# Side-chain changes in a nanobody directed at a Clostridioides helix-turn-helix domain protein

Target, a helix-turn-helix domain protein from Clostridioides: MENIKDESVLKTLREALGLNQSELANILKMTPSAISKIEKNGKPLSDRISSQLSKEFGVREEWLKNKEGKMFADSSDDDLVAEIAANIINSDDKFMKNVIIAFNKLTEDQRNFLINFMKELDK

Starting nanobody (VHH): QVQLQESGGGLVQAGGSLRLSCAASGTTISSYPWGWYRQAPGKQREWVAGILRTGSTGYADFVKGRFTISRDNAKNTVFLQMNSLKPEDTAVYYCNRMGNLADGSSIPWGKGTQVTVSS

Modelled complex:
């Protein structure tokens, strides 16, 4: 029985990305030989390479270390808000489109009024 | 539901240029690496270019400096500027998130956009 935890994490990531070694090397500005050596090495990725992969591809560093959990991190709240806004733009939802446009036009005083109004509703 | 809409293809003479667009909904372009792919009749789909979360870019060897991938995060759109087009670039072009083969993260392919380069 083969221990899947001993397989190169770089190879697993590369295959999930749908890339051959030359293509990954091109993206990372490395040689295909360097990629091949890392995949054959059997040693953990260096901290430098792990950090680079996490930054460039969004792969979780804990996954790179131990293959634990999901390969890719979940989106941040800012990314979720951007996604929701994009969905509203692409919809026929006139109410939400008008709300966003109106909120974008608020003066500081008008914004503060709405903030205080919403606080009163929570009471 | 993630949906992908490719556009900007067409018929162009050799040496010409086209700019492809890939609009995405249901996902945030800036949060993931994205790729352009192409498929000619009777051939397998092949990677053309990629843009990483940081904005770093990479290209297949056959591109030889002729194409440029970019993105506009405000429009949630990825682009492929194609210059010095050759007849062998004739294909349907697709975009998709890189890592689409990872467990639980598959995004259906769009219809693509046809690029035809005449000699």
């Amino acid at each position: 029985m083969e221990n899947i935890k001993d397989e190169s994490v770089l190879k697993t990531l590369r295959e999930a990305l749908g890339l051959n070694q030359s293509e990954l090397a091109n993206i990372l500005k490395m040689t295909p030989s360097a990629i091949s050596k890392i995949e054959k090495n059997g040693k953990p990725l260096s901290d430098r390479i792990s950090s680079q992969l996490s930054k460039e591809f969004g792969v979780r560093e804990e996954w790179l270390k131990n293959k634990e959990g999901k390969m890719f991190a979940d989106s941040s709240d800012d990314d979720l808000v951007a996604e929701i806004a994009a969905n509203i733009i692409n919809s026929d939802d006139k109410f939400m489109k008008n709300v966003i446009i109106a909120f974008n036009k608020l003066t500081e005083d008008q914004r503060n009024f709405l903030i205080n109004f919403m606080k009163e509703l929570d009471k | 539901q993630v949906q992908l809409q490719e556009s900007g293809g067409g018929l162009v003479q050799a040496g010409g240029s086209l700019r492809l667009s890939c609009a995405a909904s249901g996902t945030t372009i800036s949060s993931y690496p994205w790729g352009w792919y192409r498929q000619a009749p009777g051939k397998q789909r092949e990677w053309v270019a990629g843009i990483l979360r940081t904005g770093s870019t990479g290209y297949a060897d056959f591109v030889k400096g002729r194409f440029t991938i970019s993105r506009d995060n405000a429009k949630n759109t990825v682009f492929l500027q194609m210059n010095s087009l050759k007849p062998e670039d004739t294909a349907v072009y697709y975009c998709n998130r890189m890592g689409n083969l990872a467990d639980g993260s598959s995004i259906p392919w769009g219809k693509g956009t046809q690029v035809t380069v005449s000699s």

The site combines helical target residues, including A16, L17, I27, E56, F57 and D79, with loop residues such as L19, F72 and D74. Initially, the nanobody's CDR2 lies against target E56 and F57, its framework W47 covers target L19, E23 and I27, and CDR3 reaches target A16 and F72. Both chains are numbered sequentially, without an antibody numbering scheme.

All complexes described here are computed models, and the binding outcomes are predictions drawn from them, not measurements. Each trial changes the nanobody and is compared with the parent sequence, the best design up to that point.

## CDR1

Trial 1, S31G, is predicted to leave binding essentially unchanged. Neither serine nor glycine holds a steady contact with the target, so the hydroxyl appears dispensable. The parent sequence is retained.

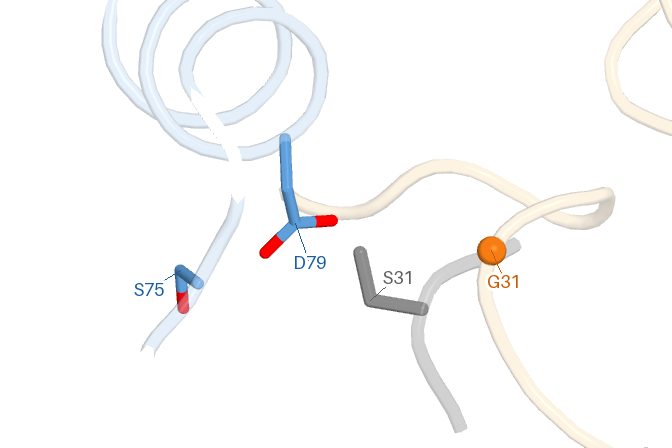
S31G near target S75 and D79, with the old side chain in gray, the new one in orange and target residues in blue. Each close-up shows one of several predicted models, with close polar atoms joined by dashes; the text follows the consensus of the predictions, so the two can differ.

Trial 2 combines T28S, S31T and, in CDR2, S56T, and comes out behind in the prediction. Nanobody T31 now rests against target D79 and T56 hydrogen-bonds to target E56. However, position 28 loses its faint contact with D79, and nanobody R53 loses a hydrogen bond to the backbone of target K55. New contacts alone do not ensure a gain, and the changes are dropped.

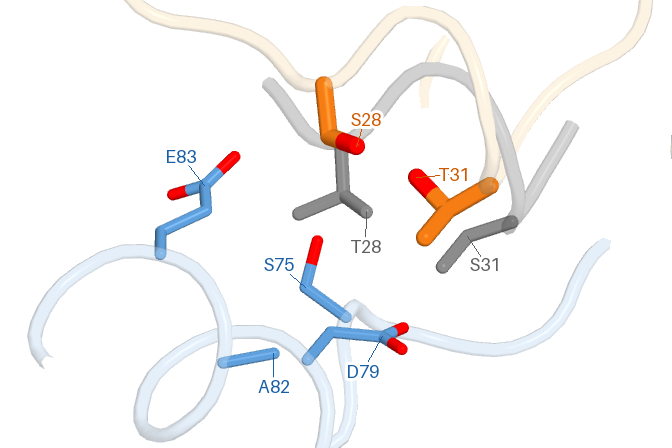
T28S and S31T with target S75, D79, A82 and E83.

In trial 3, S31K with P33L is predicted to destabilize the complex severely, and no reliable binding mode emerges. In the parent sequence, which stays, P33 sits against target F57. Leucine may disturb that fit and the loop's shape, although the lysine could also be responsible.

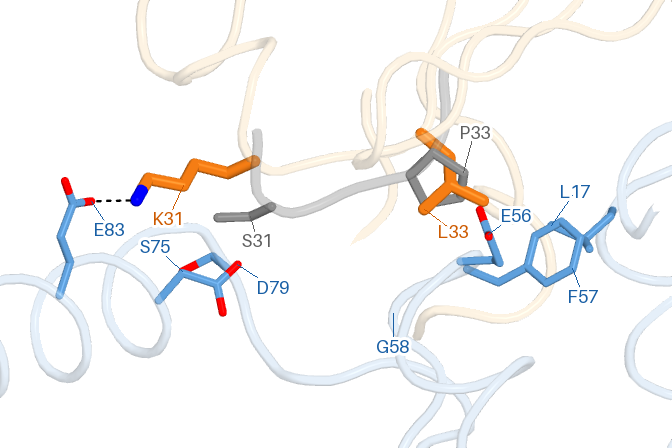
P33L and S31K with target residues including E56, F57 and D79.

## Position 98 and the hydrophobic patch

Trial 4 pairs G26Y with M98W and finishes level in the prediction. The tyrosine reaches target A86, while the tryptophan trades methionine's contact with target L19 for L17, I27 and F57. This nonpolar patch seems able to accept a large ring, but nanobody R53 and A102 lose contacts with target K55 and F72, respectively. Neither change is kept.

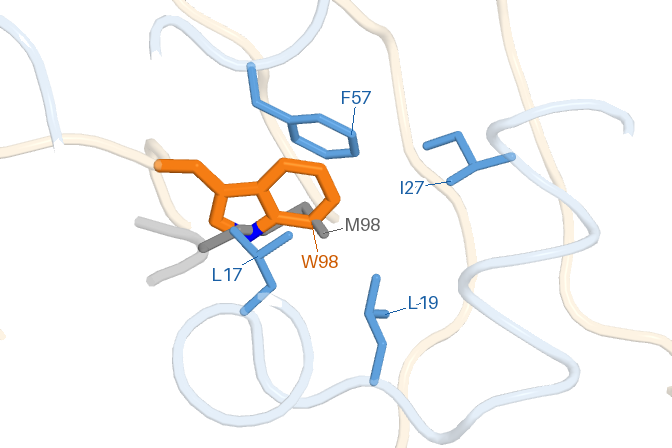
M98W beside target L17, L19, I27 and F57.

G58M and M98L, in trial 5, are expected to reduce affinity sharply and are discarded. The model cannot place this nanobody with confidence. In the parent sequence, G58 lies at the edge of target N26 and I27, where a side chain might lack room, but this pair does not separate the two effects.

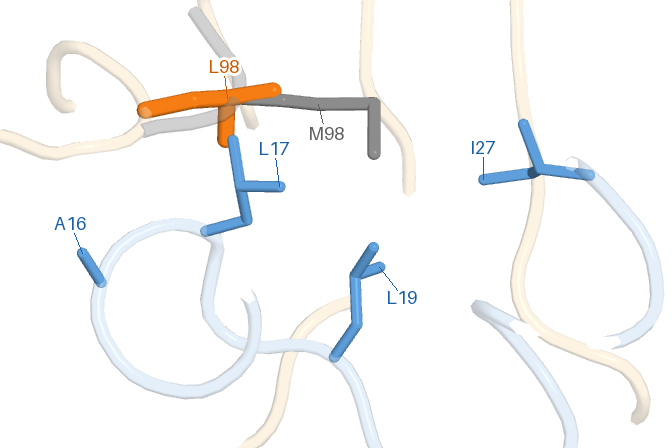
M98L with target A16, L17, L19 and I27.

## The CDR2 tip and the start of CDR1

Trial 6 introduces G26N and R53I, which together are predicted to improve binding. Nanobody N26 only skims the target helix around D79 and E83. I53 gives up arginine's hydrogen bonds to the backbone of target S54 and K55, but preserves the main-chain bond with target E56 and the packing against E56 and F57. A compact hydrophobic side chain may serve here at less cost than a flexible, charged one. Both changes enter the parent sequence.

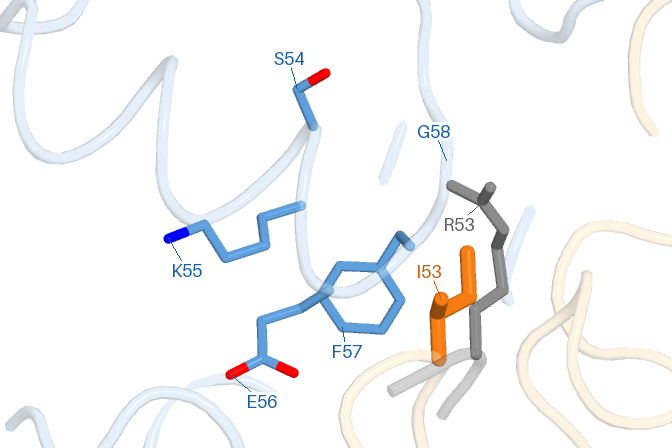
R53I beside target S54 through G58.

With I53Y, L101N and A102M, trial 7 falls far behind in the prediction and yields no dependable complex. The changes enlarge the residue against target E56 and F57, put a polar group near target A16, and lengthen the side chain facing target M71 and F72. Any of these could be at fault, and none is kept.

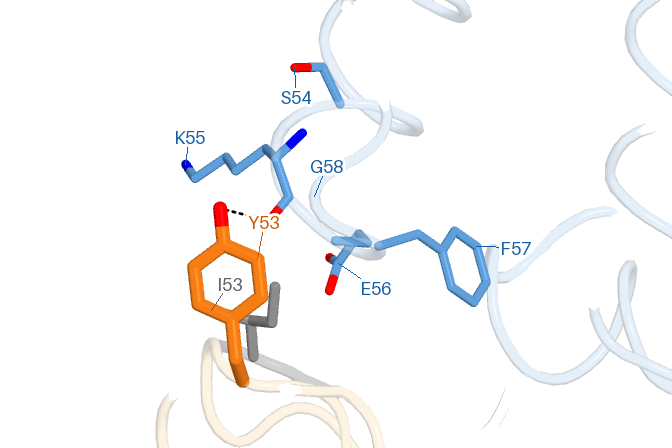
I53Y with target K55, E56, F57 and their neighbors.

The single change in trial 8, T27Y, is predicted to impair binding. Nanobody T27 hydrogen-bonds to target D79, whereas tyrosine merely grazes it, and nanobody A102 also loses its packing on target M71 and F72. The short threonine probably positions its hydroxyl better for the carboxylate, and it remains.

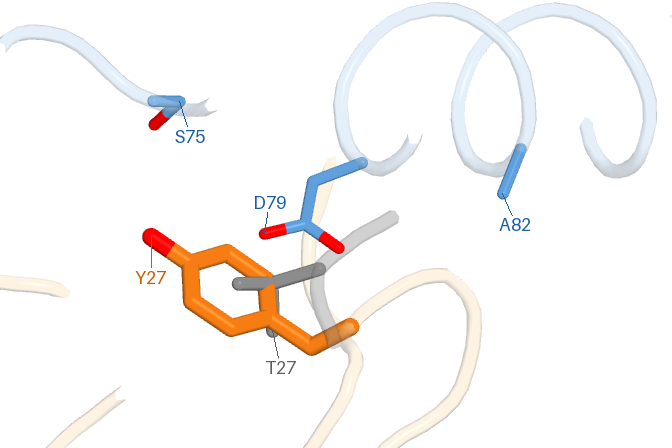
T27Y near target S75, D79 and A82.

## CDR3 and the CDR2 flanks

Trial 9, N100P, is predicted to stabilize the complex. Asparagine has only marginal contact with target A16, while proline fits against both A16 and F72. Its nonpolar ring suits these side chains and may also stiffen CDR3. Elsewhere, nanobody D61 gains a hydrogen bond to target N26, and A102 loosens from target M71 and F72. P100 is carried forward.

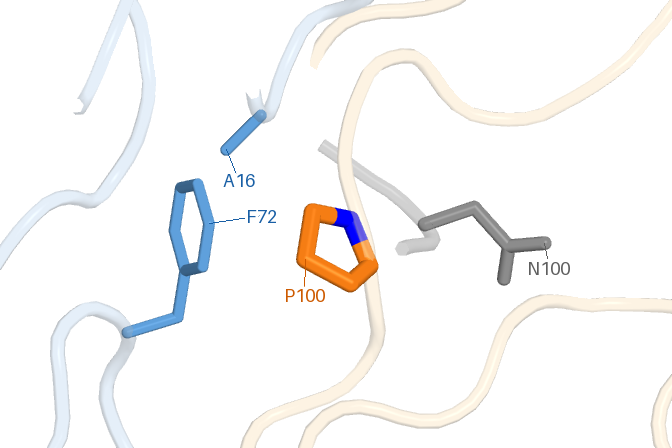
N100P beside target A16 and F72.

In trial 10, N26G with M98L has no clear effect on predicted affinity, so the parent sequence stands. Position 26 stays peripheral, and L98 lightly brushes target L17, L19, I27 and F57. This tolerance suggests, without proving, that R53I drives the gain in trial 6 and G58M the loss in trial 5.

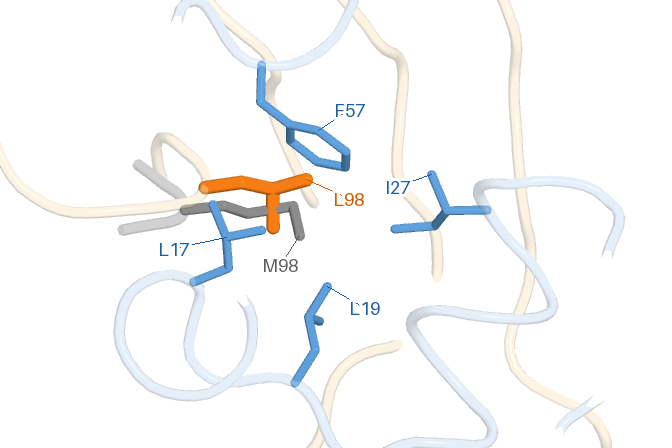
M98L facing target L17, L19, I27 and F57.

A102L, tested alone in trial 11, is expected to reduce affinity greatly and is rejected. Alanine sits loosely beside target K70, F72, A73 and D74. Leucine presses against the charged D74, and nanobody P100 loses its packing on target A16. The larger nonpolar group probably suits the aspartate poorly and displaces the loop.

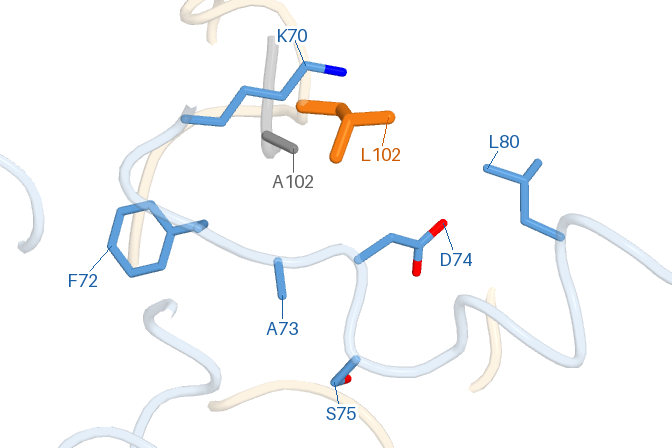
A102L against the target segment containing K70, F72, A73 and D74.

Trial 12 combines T54L, G58K and A102G, and is predicted to impair binding drastically, leaving the nanobody's placement uncertain. Leucine cannot reproduce the side-chain hydrogen bonding of nanobody T54, which engages target E56. Lysine adds bulk and positive charge near target K29, and glycine may loosen CDR3. The cause is unresolved, and all three are set aside.

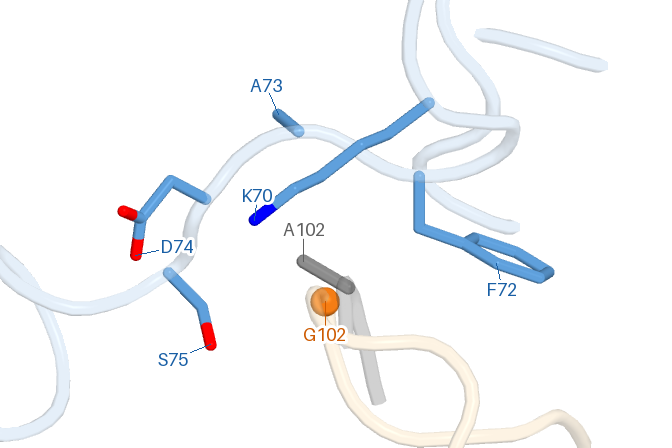
A102G near target K70, F72, A73 and D74.

L52S, Y59G and A102S come out ahead in the prediction in trial 13. Nanobody S52 relinquishes leucine's packing on target I27 and F57 but hydrogen-bonds to target E56, and S102 does likewise with target D74. G59 keeps the bond to target N26, which uses the nanobody's main chain and needs no tyrosine ring. Nanobody S56 gains a bond to the backbone of target I27, while D61 loses its bond to target N26. Pairing small hydroxyls with carboxylates plausibly helps, though no change is isolated. All three join the parent sequence.

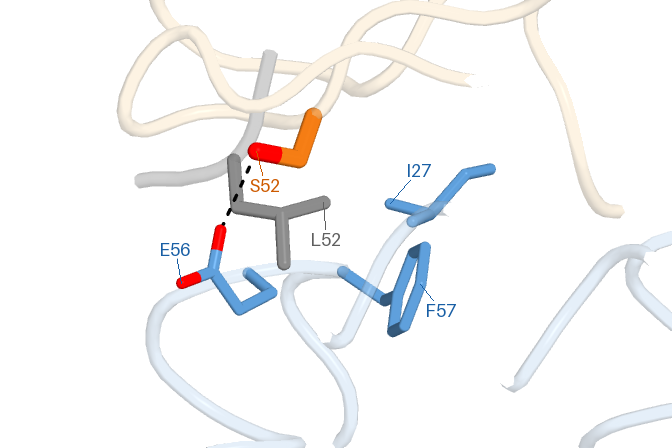
L52S with target I27, E56 and F57.

Trial 14, M98L with P100A, is predicted to destabilize the complex and is not adopted. Position 98 remains in light contact with the hydrophobic patch, but A100 retains only a trace of proline's packing on target A16 and F72. Nanobody Y32 also shifts from target D79 to S75. Because trial 10 tolerates M98L, losing the proline is the likelier cause.

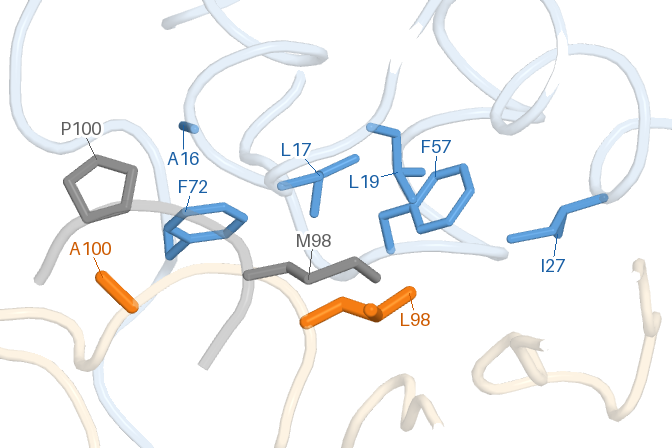
M98L and P100A with target residues including A16, L17, F57 and F72.

In trial 15, G99L comes out far behind in the prediction. Glycine scarcely meets target A16 and L17, whereas leucine packs against both and against target F72, yet nanobody P100 loses its hold on A16. The added bulk may push the proline out of place or strain a turn that needs glycine. G99 stays.

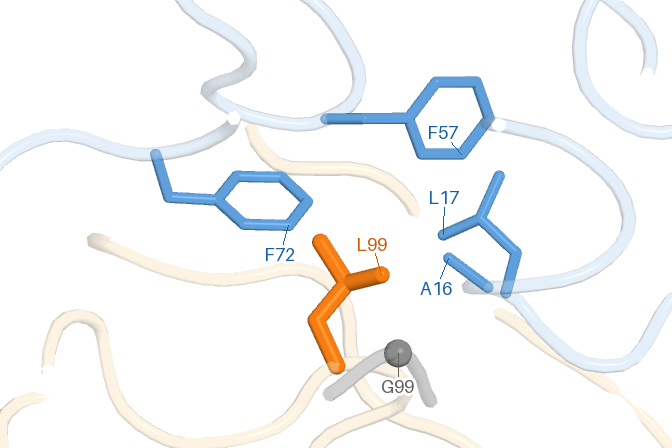
G99L among target A16, L17, F57 and F72.

## The assembled interface

The best design, from trial 13, carries G26N, L52S, R53I, Y59G, N100P and A102S. It is predicted to bind far better than the starting nanobody, and its interface is modeled with confidence.

Final sequence: QVQLQESGGGLVQAGGSLRLSCAASNTTISSYPWGWYRQAPGKQREWVAGISITGSTGGADFVKGRFTISRDNAKNTVFLQMNSLKPEDTAVYYCNRMGPLSDGSSIPWGKGTQVTVSS

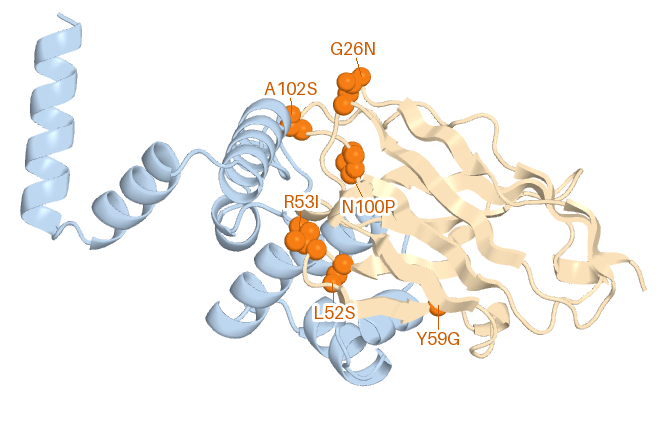
The final complex, with the target in pale blue, the nanobody in pale orange and side chains that differ from the start as orange spheres.

Against the target's nonpolar surfaces, the predictions favor closely fitting hydrophobic residues: nanobody P33 and I53 at target F57, W47 over target L19 and I27, and P100 at target A16 and F72. Against its acidic groups, they favor hydroxyls: nanobody S52 and T54 for target E56, S102 for D74, and T27 and Y32 for D79. Nanobody residues 53, 56, 57 and 59 add hydrogen bonds involving one or both main chains. Position 98 appears to accept several hydrophobic side chains, and position 26 seems permissive.

The predictions disfavor leucine at nanobody positions 99 and 102, tyrosine at 27 and, less certainly, replacement of P100 or a long side chain at 58. In these models, extra bulk is a poor trade when it costs an existing hydrogen bond or the proline's packing.